The chemical problem at this site is to cover exposed aromatic and aliphatic side chains while accommodating the charged groups among them. The target is an antitoxin Xre/MbcA/ParS-like toxin-binding domain-containing protein from Sphingomonadaceae, and the binder is a 64-residue helical minibinder. All structures and effects described here are computed, with outcomes judged at the modelled interface and none measured.

Target sequence: MRQALAIAPGDVAPESPADFEAIRAAREKTARFRDDMAQRASRMFDRTDVTEMLGVTAVAIKKQRQRRQMLGVPYGAEIPYPAAQLVNGEALPNLKRLLEAFGDTHPWEQLMLLTTPVEGFSAHEETPLAILGRRPDQETLRQLVALVASWAV

Starting binder: MSVEELAERVVEKAIKNKLSMDDIFVLMHDTLEEDEGGEVSDEAFLAVMREVSRRLKQYERRRR

Predicted complex (target, then binder):
């Protein structure tokens, strides 16, 4: 029975107890990272969740991501979509302008920056996504886009 | 450790082991957890992430 449990579907079978433990430890580190990022994103939606919420096809979601209309954060073979970018089943207004301003910044870095409070846009710290959510005037939006562009590496 | 020291450690491992960006961010998170004793602060993670990204871009430019 234990030998059958030592071989996980889709994985290379471990050859020793040390190999098995190393594989488990790596999976746990990956899981902790994913959990922390999911909390930061409010929640992560898979492709099926987003297609159902937006009432569009999987191809349409892929095109929206490629056109910077939505942020998808690739991890391995999966592309989770942060819930924090959505309001009432739609992407936040002007999200595309921020995503374009990021340039070649990695999607995980974009998520971190979009969900980290910044000063200078109200009396209190707000995340860039929260600022978009309150539909700021054109000047404030221009300043936010400029801030995002300044982060582009 | 400082942001610079943590970023250097992460980048060295990333280049040596030819890690993907996904694996680099997992390594970064794990390295910060060890350095800070369990909890990863958003400020520290963002700072190290930006420094790692900067160093990796410099590395890629030098190879070209």
């Amino acid at each position: 029975m234990r030998q059958a449990l030592a071989i996980a579907p889709g994985d290379v079978a471990p050859e020793s107890p040390a190999d098995f433990e190393a594989i488990r430890a790596a999976r746990e580190k990956t899981a902790r990272f994913r959990d922390d990022m999911a909390q930061r994103a409010s929640r992560m939606f898979d492709r099926t969740d987003v297609t159902e919420m937006l009432g569009v096809t999987a191809v349409a979601i892929k095109k929206q991501r490629q056109r910077r209309q939505m942020l998808g954060v690739p991890y391995g073979a999966e592309i989770p979509y942060p819930a924090a970018q959505l309001v009432n089943g739609e992407a936040l207004p002007n999200l595309k302008r921020l995503l374009e301003a990021f340039g070649d910044t990695h999607p995980w870095e974009q998520l971190m920056l979009l969900t980290t409070p910044v000063e200078g846009f109200s009396a209190h710290e707000e995340t860039p996504l929260a600022i978009l959510g309150r539909r700021p005037d054109q000047e404030t939006l221009r300043q936010l886009v400029a801030l995002v562009a300044s982060w582009a590496v | 450790m400082s942001v610079e020291e943590l970023a250097e450690r992460v980048v060295e491992k990333a280049i040596k082991n030819k890690l993907s960006m996904d694996d680099i961010f997992v390594l970064m998170h794990d390295t910060l957890e060890e350095d800070e004793g369990g909890e990863v602060s958003d400020e520290a993670f963002l700072a190290v992430m930006r420094e790692v990204s900067r160093r990796l871009k410099q590395y890629e430019r030098r190879r070209r």

The binder's second helix lies across the target's F33, Y75 and W108, and its third runs along M112, L113 and W151. Each mutant is made from, and compared with, the working design, meaning the best so far.

D22P replaces a second-helix aspartate that rests against the target's Y75 and hydrogen-bonds to the backbone of G76. According to the prediction, it makes the binder better at holding the target. Proline gives up the hydrogen bond but touches both Y75 and W108, and a nonpolar ring probably suits these aromatics better than a charge does. D22P enters the working design.

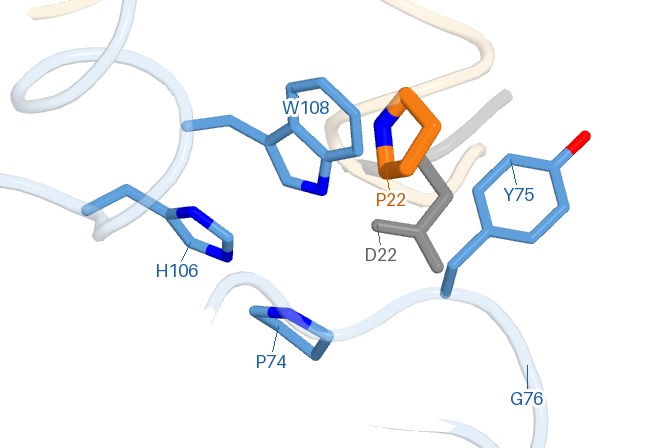
D22P near the target's Y75, G76 and W108, with the old side chain gray, the new one orange and target residues blue. Throughout, dashed lines are the polar contacts of just the one model drawn; the text counts only contacts that most of the models share.

F25M/R50F changes a second-helix phenylalanine touching the target's F33, W108, E109 and M112, and a third-helix arginine lying against W151. Per the model, the pair probably boosts affinity. M25 keeps all those neighbours but E109, while F50 reaches L113 as well as W151. The added hydrophobic coverage may help, though neither mutation can be credited alone. Both are carried forward.

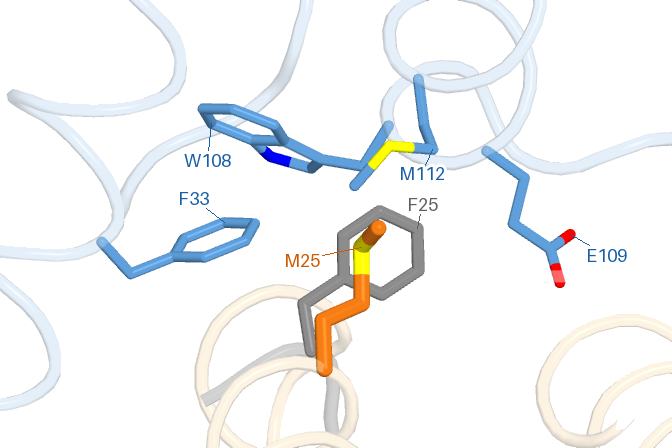
F25M with the target's F33, W108, E109 and M112.

F45I swaps out a third-helix ring that sits against the target's M112. Relative to the working design, predicted binding falls sharply. Isoleucine makes no consistent contact with the target, and the binder's K57 loses touch with D104. The shorter, branched side chain seems unable to fill the ring's space.

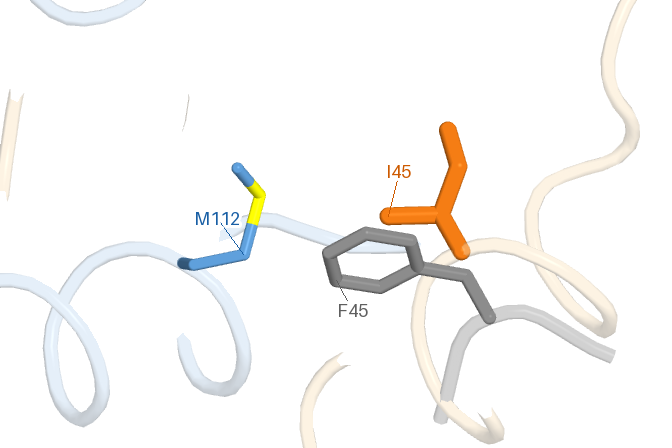
F45I beside the target's M112.

S20R/V26S alters a loop serine with no regular target contact and a second-helix valine nestled against the target's K29 and F33. The prediction has this mutant holding the target far less well, and gives it no reliable placement. Losing a hydrophobic partner for F33 could be responsible, as could disturbing the loop that leads into the helix.

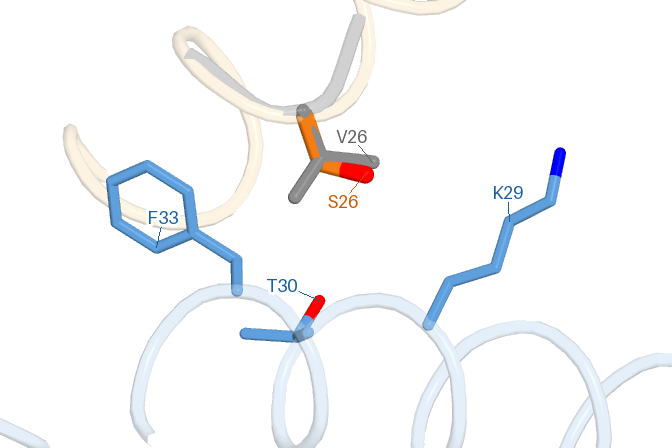
V26S overlaid on the earlier design's pose, with the target's K29, T30 and F33.

K57R replaces a third-helix lysine that lies against the target's D104 and forms a salt bridge with it. In the model, it probably lowers affinity. The binder shifts, and arginine only grazes A152 and V153. The charge is unchanged, so the bulkier guanidinium group may be the difficulty.

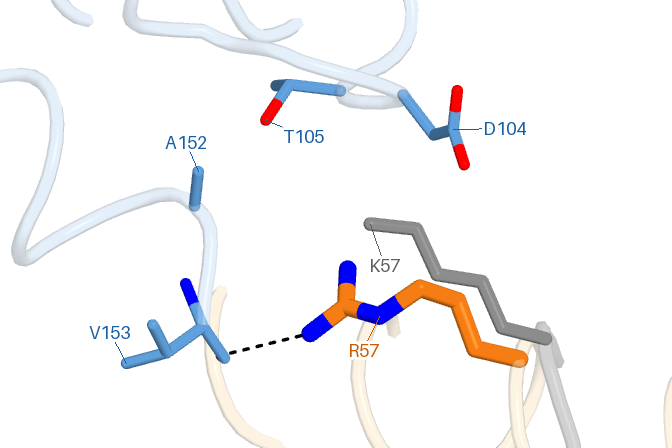
K57R with the target's D104, T105, A152 and V153.

L19A/F50E changes a loop leucine that makes no lasting target contact, along with the phenylalanine covering the target's L113 and W151. The expected effect on binding is a large reduction, and the model cannot place the binder with confidence. A carboxylate is a poor match for that hydrophobic patch, but trimming the leucine may also be to blame.

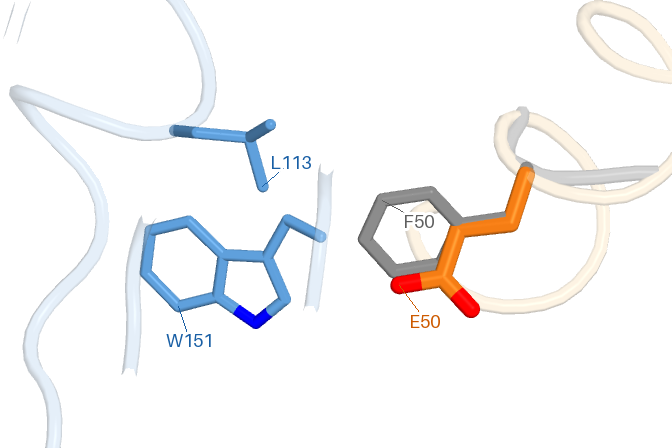
F50E overlaid on the earlier design's pose, with the target's L113 and W151.

D30P/M49L removes a second-helix salt bridge to the target's K29 and replaces a third-helix methionine touching E109, M112 and L113. According to the prediction, the binder becomes worse at holding the target. It moves, with P30 just brushing K29 and L49 keeping only E109 and M112. A few contacts form elsewhere while others break. The lost ion pair, proline's strain on the helix and leucine's shorter reach are all plausible causes.

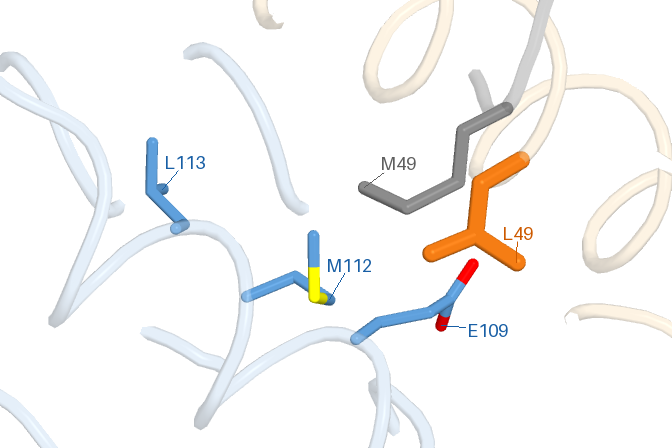
M49L with the target's E109, M112 and L113.

P22A/D23E shrinks the proline, which now touches the target's F33, Y75 and W108, and lengthens an aspartate hydrogen-bonded to T30. Per the model, affinity probably drops a great deal. The pose changes, A22 no longer reaches F33, and E23 scarcely meets T30. Either loss could loosen the start of the second helix.

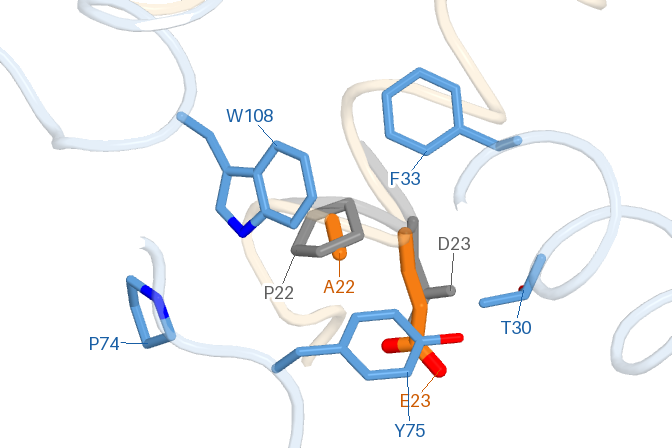
P22A/D23E with the target's T30, F33, P74, Y75 and W108.

M49F puts a ring in place of the methionine lying among the target's E109, M112 and L113. Against the working design, computed binding is much reduced, and no dependable pose emerges. A flexible, unbranched chain can presumably thread into a space that a rigid ring cannot.

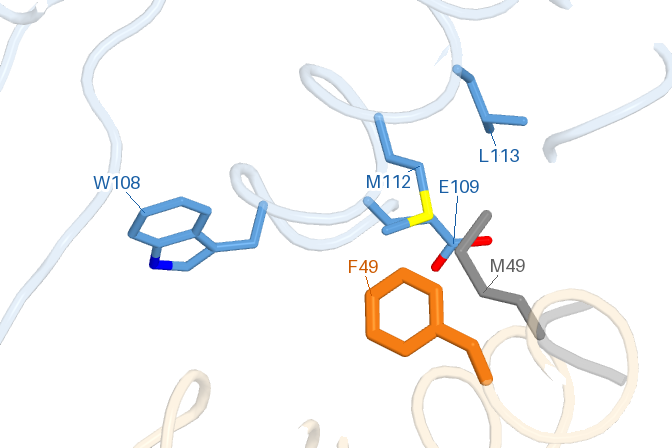
M49F with the target's W108, E109, M112 and L113.

M21K replaces a second-helix methionine in contact with the target's H106, W108 and E109. The prediction makes this binder far worse at holding the target, and leaves its position uncertain. Although E109 offers an opposite charge, partly burying an ammonium group here probably costs more than it returns.

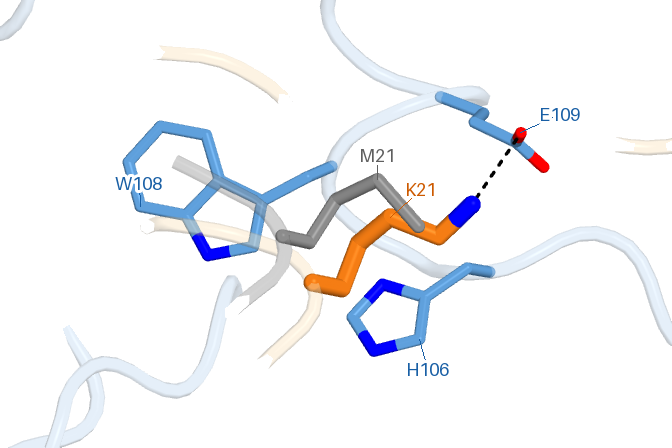
M21K with the target's H106, W108 and E109.

L19G strips the side chain from the loop leucine, which has no regular partner on the target. The model points to a steep loss of affinity and settles on no convincing complex. Interface contacts do not explain this. The leucine may instead brace the binder's own fold, and glycine would also loosen the loop.

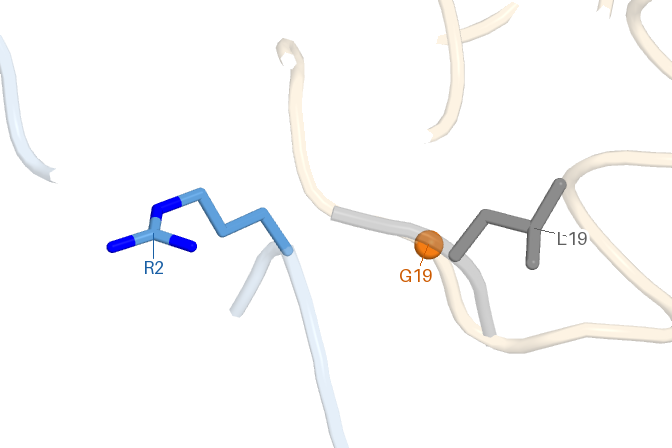
L19G overlaid on the earlier design's pose, with the target's R2.

F45N substitutes a small polar amide for the ring against the target's M112. Predicted binding ends up far below that of the working design. Asparagine still touches M112, and the binder's M28 joins it there, but P22 loses Y75 and K57 loses D104. Together with F45I, this suggests that the position needs a broad nonpolar surface, and that merely reaching M112 is not enough.

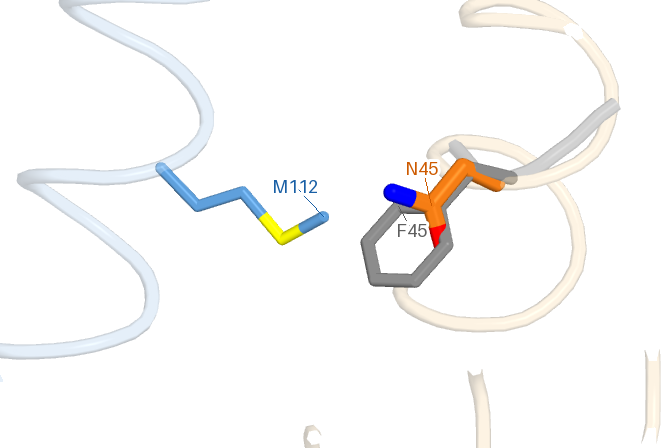
F45N beside the target's M112.

L19D introduces a charge at the loop leucine, where there is no steady target contact to lose. According to the prediction, the binder holds the target much more weakly, with no trustworthy pose. Alanine, glycine and aspartate all remove hydrophobic bulk here, which fits a structural role for leucine, although the alanine came with a second mutation.

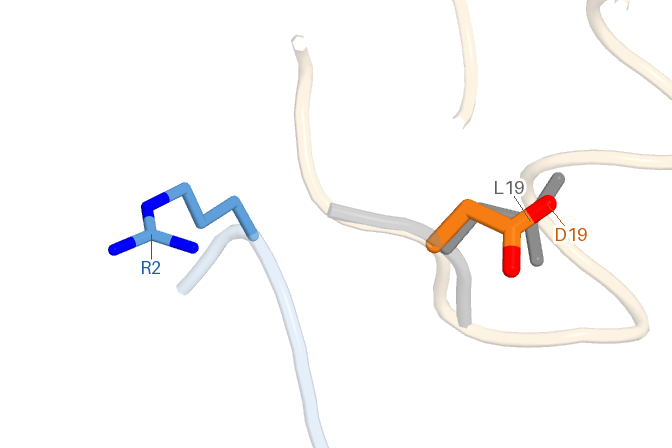
L19D overlaid on the earlier design's pose, with the target's R2.

P22L exchanges the proline lying against the target's F33, Y75 and W108 for a larger aliphatic residue. Per the model, it probably raises affinity. Leucine keeps all three aromatics and adds T30, likely filling the space more completely. Elsewhere, the binder's D42 regains a salt bridge with R40 and S53 meets W151, while M21 slips off W108. P22L enters the working design.

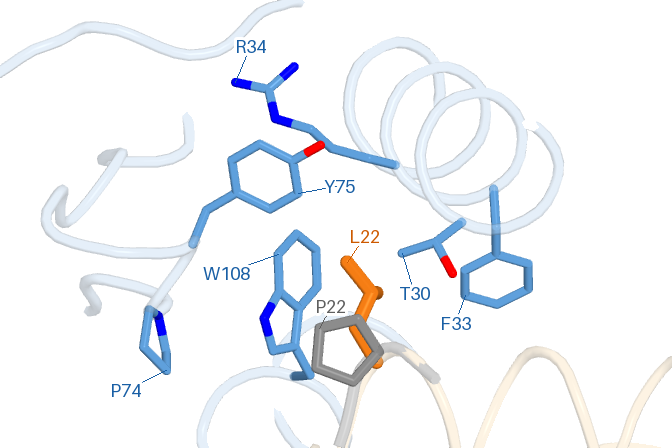
P22L with the target's T30, F33, R34, Y75 and W108.

S53E replaces a third-helix serine that hydrogen-bonds to the target's E109 and touches W151. Its computed effect, relative to the working design, is to reduce binding. The new carboxylate sits close to that of E109, and the binder shifts, taking its L46 and M49 off W151. Repulsion in place of a hydrogen bond is the likely cause.

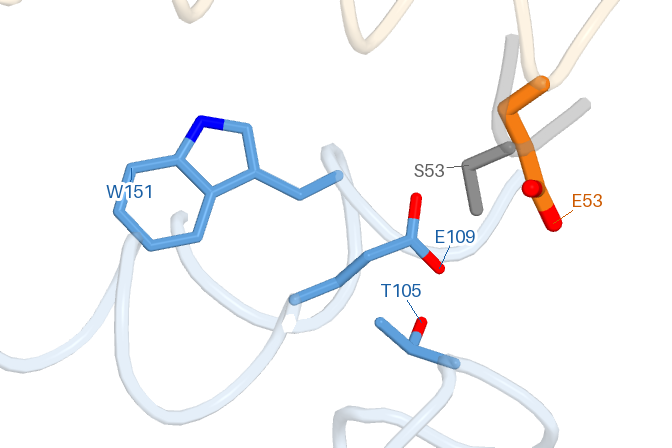
S53E with the target's T105, E109 and W151.

D23N/L46F neutralises the aspartate bonded to the target's T30 and enlarges a third-helix leucine touching L113, T116 and W151. The prediction has the binder holding the target far less well. N23 bonds to both T30 and D11, while F46 gains M112 but loses W151. The binder's S53 also leaves W151, and K57 leaves T105. The ring may push this helix away, though the two mutations cannot be separated.

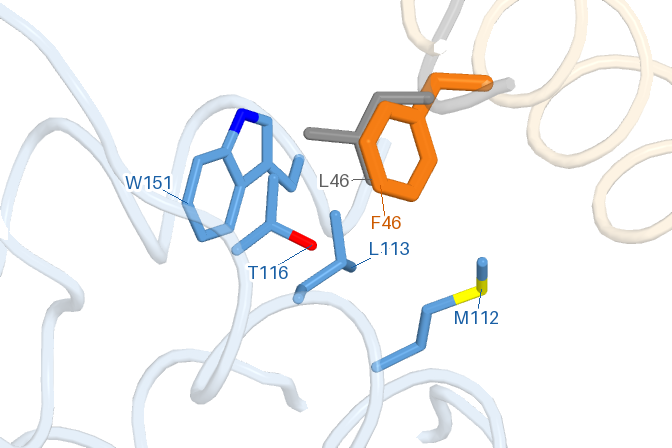
L46F with the target's M112, L113, T116 and W151.

The best design overall is D22L/F25M/R50F, with position 22 reached by way of proline. It is predicted to bind far better than the starting binder, and its interface is modelled with confidence.

Final binder: MSVEELAERVVEKAIKNKLSMLDIMVLMHDTLEEDEGGEVSDEAFLAVMFEVSRRLKQYERRRR

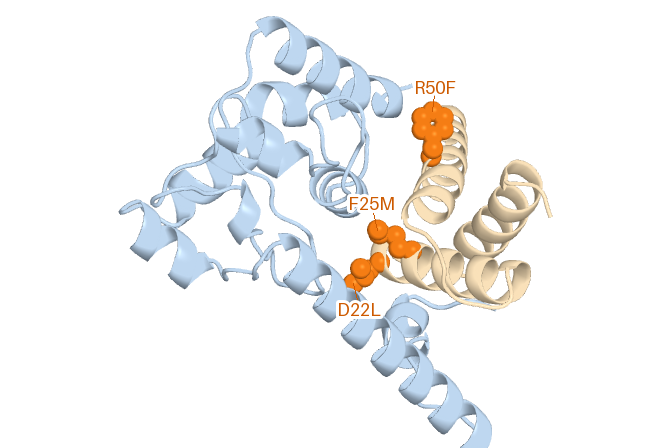
The final complex, with the target pale blue, the binder pale orange and side chains that differ from the start as orange spheres.

For this target, the predictions favor two well-fitted hydrophobic helical faces. On the binder's second helix, position 22 does best with leucine among the residues tried, set against the target's F33, Y75 and W108, with nonpolar M21, M25 and V26 around it. On the third, they favor an aromatic ring at 45 against the target's M112 and a flexible methionine at 49, with L46 and F50 covering W151. The support for M25, V26, L46 and F50 comes only from double mutants.

Around these faces, the favored design keeps a small hydrogen-bonding residue at 53 for the target's E109, and lysine at 57 near T105. Its aspartates at 23, 30 and 42 meet the target's T30, K29 and R40, though none is tested alone. The predictions argue against a positive charge at 21, a smaller side chain at 45, a ring at 49, an acid at 53 and arginine at 57. They also favor keeping the binder's L19, even though it makes no steady contact with the target.